# Fitting a helical minibinder to a DUF4440 protein

The site on this DUF4440 domain-containing protein from Croceibacterium poses a mixed chemical problem: nonpolar proline, alanine, leucine and methionine side chains lie among charges of both signs. A binder, here a 63-residue miniprotein, has to accommodate both kinds of surface. All structures and effects on binding below come from computation rather than measurement, so they may be mistaken.

Target sequence: MVGNTTNTAPAQLADATVLDAIETEMDRTAAGWNSGDMALFLSVYSPSRQTSFVTDKGLLRGVPAMEAMYRQAYDFDDAAKRGTLSFERLDFRPLGPSHALYIARYTVAVPGAQPVSGVTSLVWERYAEGWRIIADHSG

Starting binder: QDRWAVLDELAARAADEDDLDLMAALVEMAYELYKQTGDKESYREFMARLVKAYERYWERRYQ

Predicted starting complex, target first:
């Protein structure tokens, strides 16, 4: 099998480094969910009060609002009810030197129940401390 | 002593004054009260009200 021909110019190498950094953050947020650690789960979001989170119910802004929503909607401290979160990358697109689009399928597997799945579109921004989500649309 | 009623009064004040800092503090305060009392029903009901307050706050700012 002939492998894909890719241009490994410096910009494409930088893109692979950005993708690796973002996937590290995706692993970190999943670890937070899977251990029942709300602060770790939400730590990948920008602390800006403008950070947006959109669902079929509308728009919330800011990590405290997201925490309130997750604690209201889920029994987060009960591992059996919270379930296990995993992601599958569907798309990655750099949007300049400090932003990127990352699209993933999420799955929450609850023992004895049908898994819940959907797609999330995440806009990431480069911060001094690492990449952070500034906009999250989850379906 | 009804500590949930105290939190509701603070939430009403935060909403009336558009006090986003107080709304954020209430998330932590309600979780602490839940951990102290074990009252999951009151906690989840309060959080639902608080989410509504956040929705109204941003709705007014982006009208």
């Amino acid at each position: 099998m002939v492998g894909n021909t890719t241009n490994t110019a410096p910009a494409q190498l930088a893109d692979a480094t950005v993708l690796d950094a973002i996937e590290t953050e995706m692993d970190r947020t999943a670890a937070g969910w899977n251990s029942g650690d709300m602060a770790l789960f939400l730590s990948v979001y920008s602390p800006s009060r403008q950070t947006s989170f959109v669902t079929d119910k509308g728009l919330l802004r800011g990590v405290p609002a997201m925490e309130a929503m997750y604690r209201q909607a889920y029994d987060f401290d009960d591992a059996a009810k919270r379930g296990t979160l995993s992601f599958e990358r569907l798309d990655f697109r750099p949007l300049g030197p400090s932003h990127a689009l990352y699209i993933a399928r999420y799955t929450v597997a609850v023992p004895g129940a049908q898994p819940v799945s959907g797609v999330t579109s995440l806009v990431w921004e480069r911060y001094a401390e690492g990449w952070r989500i500034i906009a999250d649309h989850s379906g | 002593q009804d500590r949930w009623a105290v939190l509701d009064e603070l939430a009403a004040r935060a909403a009336d004054e558009d006090d986003l800092d107080l709304m954020a503090a209430l998330v932590e305060m309600a979780y602490e009260l839940y951990k102290q009392t074990g009252d999951k029903e009151s906690y989840r009901e309060f959080m639902a009200r608080l989410v509504k307050a956040y929705e109204r706050y941003w709705e007014r700012r982006y009208q």

Each mutant is made from, and compared with, the working design, meaning the best so far. Residues belong to the binder unless marked as the target's.

## Helix 3 and the edge of helix 2

Problem 1. What does Val51Ile + Trp58Phe do in helix 3?

Solution. The mutant ranks far lower and is dropped. Val51 rests against target Leu60, Ala68 and Met69, and Trp58 against target Arg49 and Arg61, but the mutant cannot be placed reliably. Crowding by isoleucine, loss of ring area, or both may be responsible.

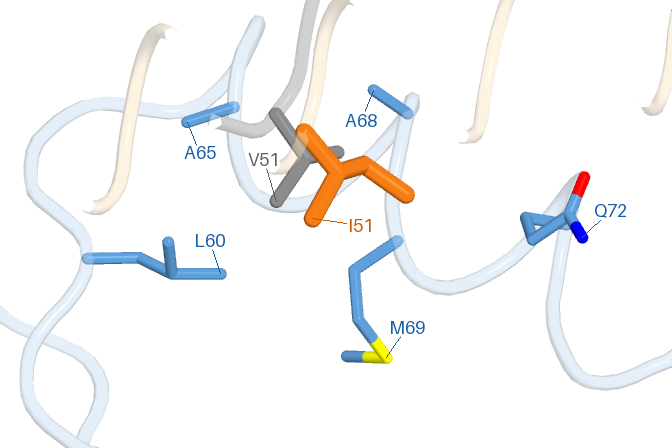
Val51Ile, with the old side chain gray, the new one orange, and target residues including Leu60, Ala68 and Met69 blue. Only one of the repeated predictions is pictured each time, with dashes for its possible hydrogen bonds; some don't hold up in repeat predictions, and the text doesn't count them.

Problem 2. How does Arg44Lys + Lys52Glu, in the same helix, compare?

Solution. The predicted effect is positive, and both mutations are kept. Lys44 retains arginine's hydrogen bond to the backbone of target Gln72 and adds a salt bridge to target Asp75. That pairing plausibly helps, although position 52, which has no steady contact in either form, could also contribute.

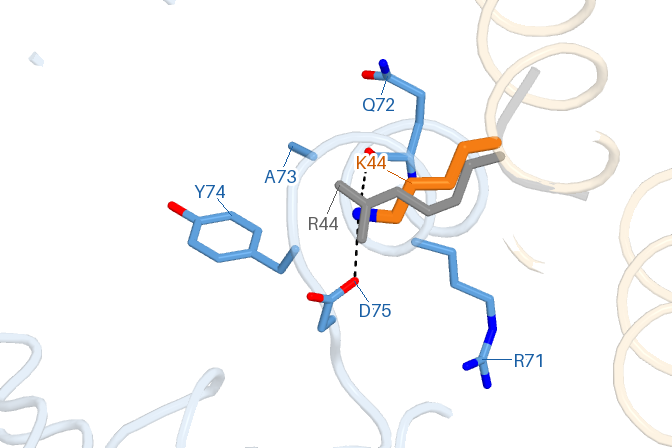
Arg44Lys beside target Gln72 and Asp75.

Problem 3. What follows from Tyr34His in helix 2?

Solution. The ranking is essentially unchanged, so tyrosine stays. Tyr34 only grazes target Asp77 and histidine makes no lasting contact, suggesting a peripheral position.

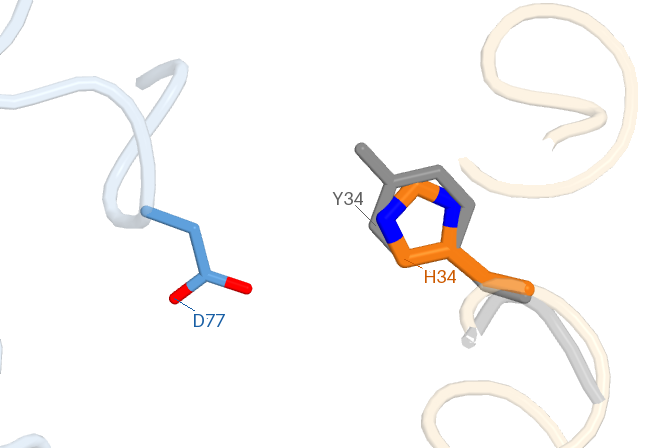
Tyr34His near target Asp77.

Problem 4. How does Tyr54Leu + Tyr62Asp, toward the end of helix 3, fare?

Solution. It is expected to be a much weaker binder and is set aside. Tyr54 covers target Pro64 and Ala65, while Tyr62 hydrogen-bonds to target Gln50 and leans on target Arg61. The mutant yields no dependable complex, perhaps because its shorter side chains cannot span these surfaces.

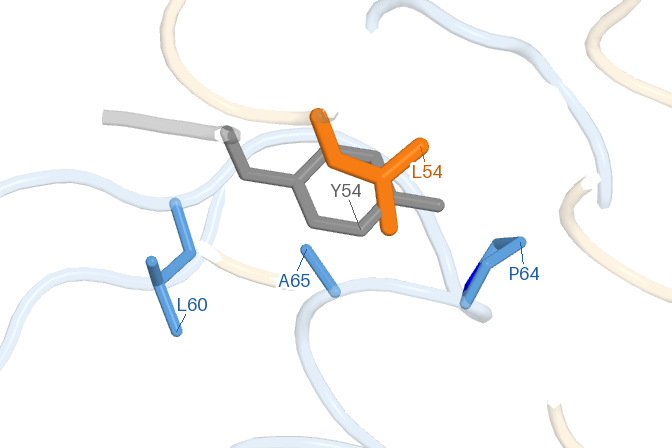
Tyr54Leu with target Leu60, Pro64 and Ala65.

## Facing the target's strand and helix

Problem 5. What happens with Glu28Lys + Glu55Gln, in helices 2 and 3?

Solution. The pair is predicted to boost binding and joins the working design. Glu28 sits near the similarly negative target Glu67; lysine removes that apparent repulsion, with no steady contact of its own here. Gln55 keeps the contact with target Leu60 and hydrogen-bonds to the backbone of target Lys57. Its amide can donate a hydrogen bond, which a carboxylate cannot. Either mutation could explain the gain.

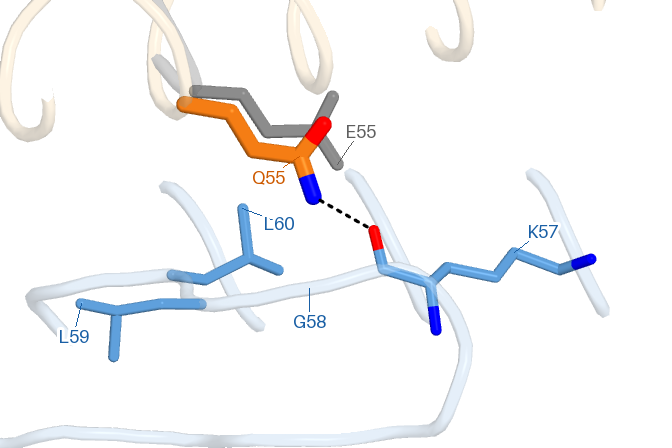
Glu55Gln alongside target Lys57 through Leu60.

Problem 6. What is the effect of Leu50Ala + Val51Ile, midway along helix 3?

Solution. It is computed to be highly unfavorable and is discarded. Val51 contacts target Leu60, Ala68 and Met69, whereas Leu50 has no steady target partner. Like the earlier Ile51 mutant, this one lacks a credible placement, hinting at tight space, though trimming Leu50 might also loosen the binder's fold.

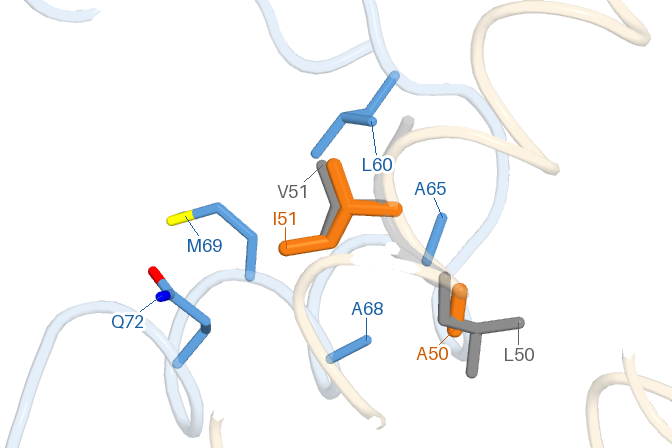
Leu50Ala + Val51Ile with target Leu60, Ala68 and Met69.

Problem 7. Where does Tyr31Arg + Val51Leu, spanning helices 2 and 3, rank?

Solution. Far lower, so neither is kept. Tyr31 lies against target Arg71 and hydrogen-bonds to target Asp77; the mutant's binding geometry is unresolved. Arginine may repel target Arg71, and leucine may overfill valine's space by target Ala68 and Met69.

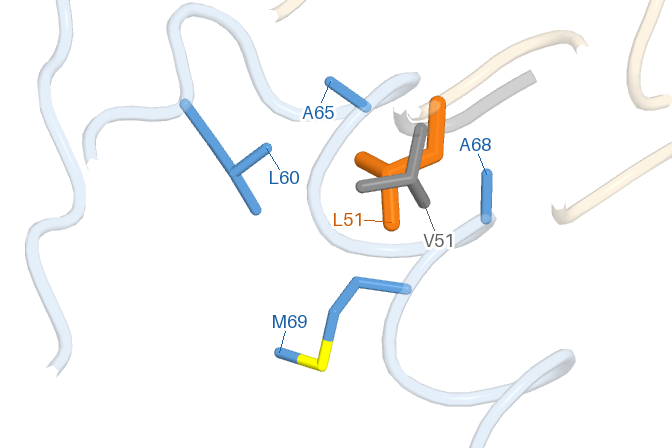
Val51Leu among target Leu60, Ala65, Ala68 and Met69.

Problem 8. What about Ala24Tyr + Tyr57Asp, in those same helices?

Solution. The predicted effect is strongly negative, and the working design stands. Ala24 touches target Pro64 and Tyr57 skims target Arg49, while the mutant has no trustworthy arrangement. A ring may not fit where a methyl group sits, and aspartate may destabilize its helix.

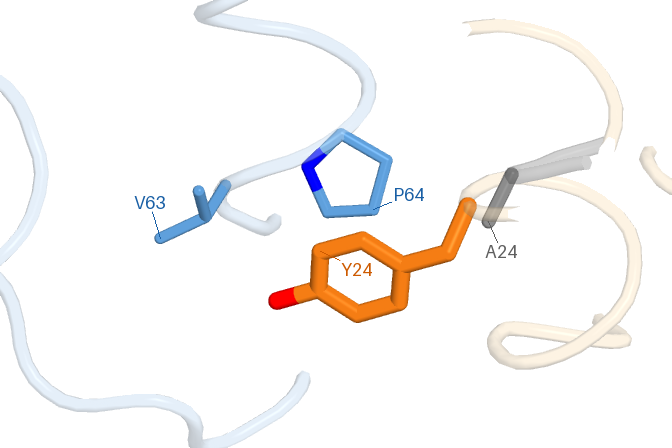
Ala24Tyr next to target Val63 and Pro64.

Problem 9. How does Gln55Ala + Trp58Leu, in helix 3, affect binding?

Solution. It is predicted to diminish binding greatly and is rejected. Ala55 loses the hydrogen bond to target Lys57 and scarcely reaches target Leu60. Leu58 still meets target Arg61 and adds target Leu59 and Leu60, apparently without compensating. Elsewhere, Tyr31 and Met47 lose target Arg71, and Tyr54 loses target Pro64.

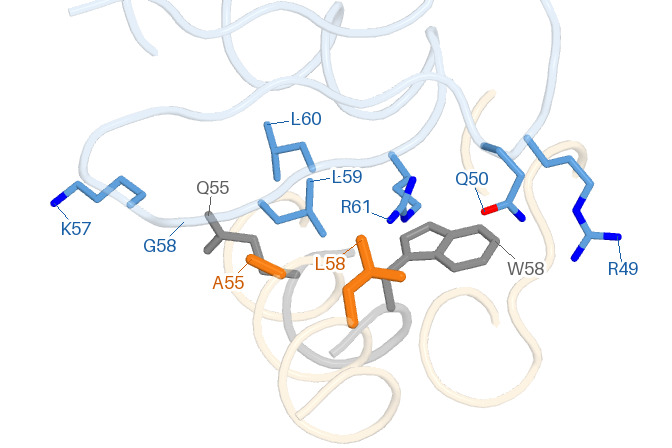
Gln55Ala + Trp58Leu with target Arg49, Gln50 and Lys57 through Arg61.

Problem 10. What does Lys44Arg + Gln55Asp do along this helix?

Solution. A much weaker binder is expected, so Lys44 and Gln55 remain. Arg44 trades the salt bridge with target Asp75 for a backbone hydrogen bond to target Gln72. The short Asp55 loses the bond to target Lys57 and merely brushes target Leu59 and Leu60. Either loss may matter.

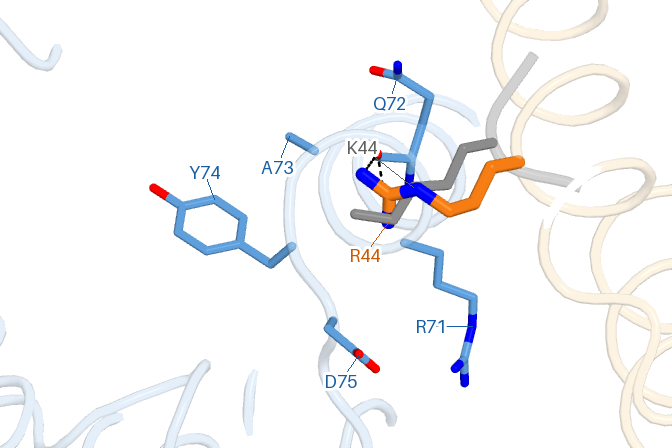
Lys44Arg near target Gln72 and Asp75.

Problem 11. How does Tyr54Phe, in helix 3, compare?

Solution. It ranks higher and becomes the working design. Both rings cover target Pro64 and Ala65, and Lys44 now also rests on target Gln72. Since only a hydroxyl is removed, this nonpolar patch probably prefers a ring without a polar group.

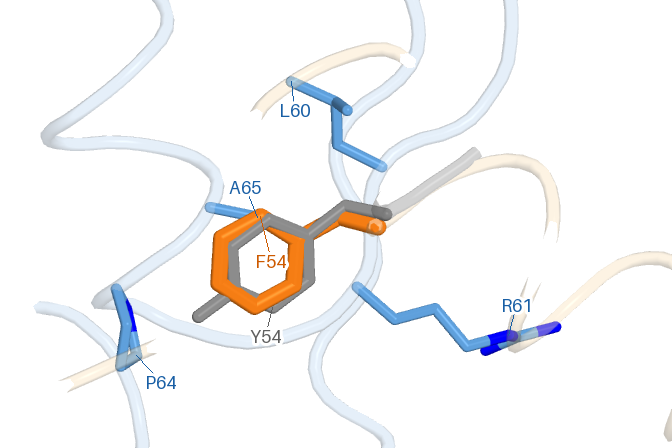
Tyr54Phe beside target Pro64 and Ala65.

Problem 12. What results from Leu20Phe + Phe54Met, in helices 2 and 3?

Solution. The pair is computed to be unfavorable and is not adopted. Position 20 still meets target Arg49, and position 54 target Pro64 and Ala65, so the contacts leave this result unexplained.

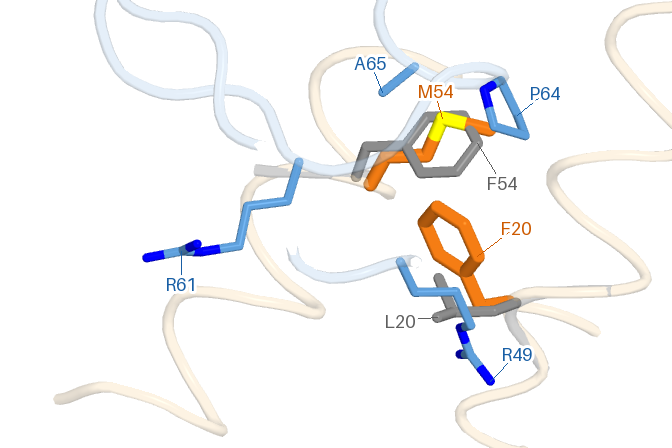
Leu20Phe + Phe54Met with target Arg49, Pro64 and Ala65.

## Across the rim and center

Problem 13. What does Glu41Arg, a charge reversal early in helix 3, do?

Solution. Its predicted effect is about neutral, and Glu41 stays. Neither side chain steadily engages the target. Nearby, Lys44 gains a backbone hydrogen bond to target Tyr74, while Lys40 stops packing against target Asp75.

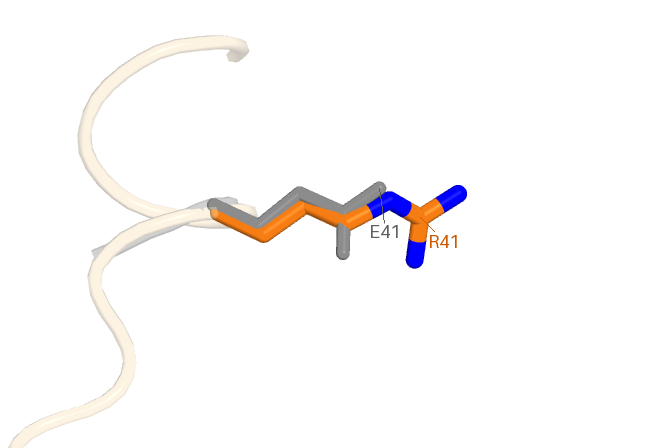
Glu41Arg, with no target residue near enough to be drawn.

Problem 14. How does Ala48Gly + Trp58Val fare in helix 3?

Solution. It ranks much lower and is abandoned. Gly48 loses alanine's contact with target Gln72. The binder shifts, with Val58 meeting target Ile103 instead of tryptophan's partners, target Arg49, Gln50 and Arg61. Losing the broad ring may remove an anchor, and glycine may weaken the helix.

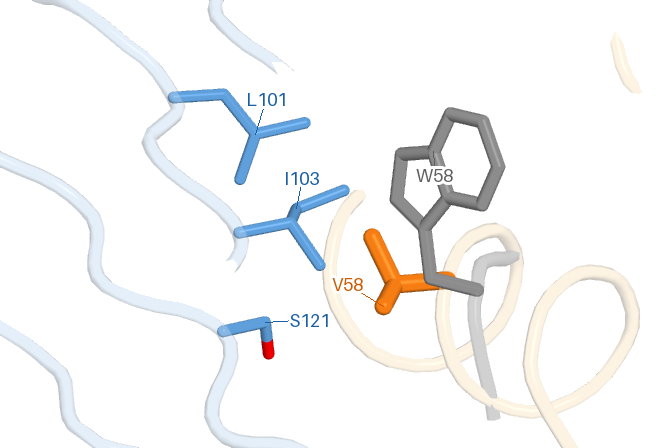
Trp58Val, with the old binder overlaid on the new pose, near target Leu101, Ile103 and Ser121.

Problem 15. What is predicted for Leu20Ile + Tyr31Phe in helix 2?

Solution. The predicted effect is negative, so neither is retained. Ile20 keeps the contact with target Arg49. Phe31 still lies against target Arg71 and Asp77 but cannot hydrogen-bond to the latter. That is a likely cost, though the paired mutation prevents certainty.

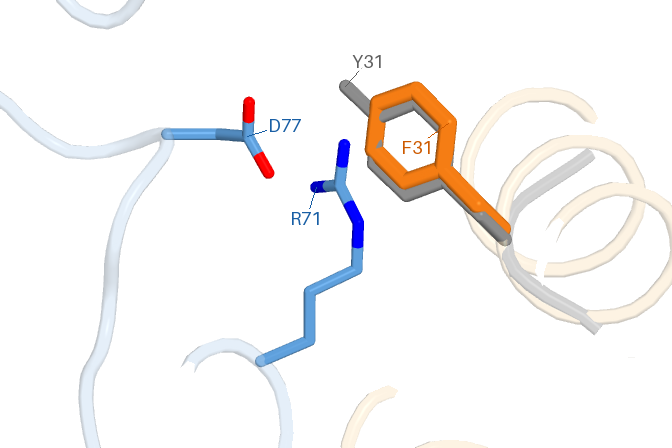
Tyr31Phe with target Arg71 and Asp77.

Problem 16. What does Met47Val do in helix 3?

Solution. It is computed to be very unfavorable, and methionine stays. Met47 spans target Ala68, Arg71 and Gln72; valine misses the arginine, and Lys40 and Trp58 also lose some packing. The position appears to need methionine's length and flexibility.

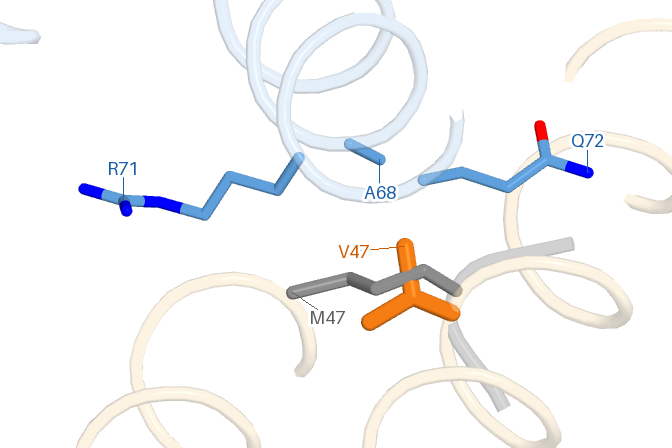
Met47Val facing target Ala68, Arg71 and Gln72.

## The whole interface

The best design carries Glu28Lys + Arg44Lys + Lys52Glu + Tyr54Phe + Glu55Gln and ranks far higher than the start. In its confidently modelled interface, Lys28 forms a salt bridge with target Glu67.

Final binder: QDRWAVLDELAARAADEDDLDLMAALVKMAYELYKQTGDKESYKEFMARLVEAFQRYWERRYQ

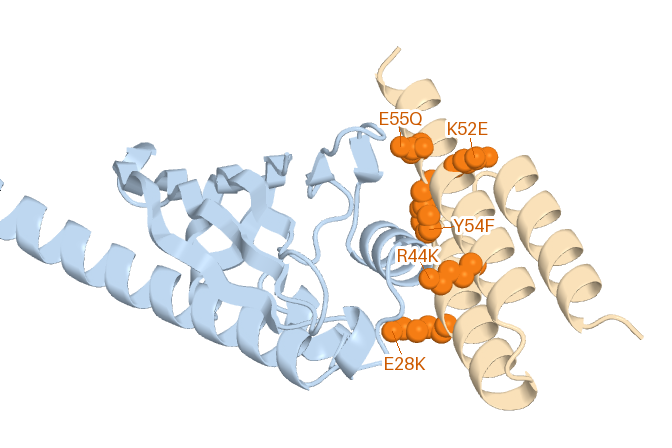
The final complex, with the target pale blue, the binder pale orange, and side chains that differ from the start as orange spheres.

The predictions favor a closely fitted nonpolar center: long Met47 reaching target Arg71, Phe54 over target Pro64 and Ala65, and probably small Ala24 and Val51, with broad Trp58 against target Arg61. Around it they favor matched polar partners: Asp21 for target Arg49, Lys28 for target Glu67, Lys44 for target Asp75, Gln55 for the backbone of target Lys57, and Tyr31 and Tyr62 for target Asp77 and Gln50.

They disfavor shortening Met47 to valine. On the less certain evidence of paired mutations, they also argue against enlarging positions 24 or 51, shrinking 55 or 58, and removing the hydroxyl of Tyr31.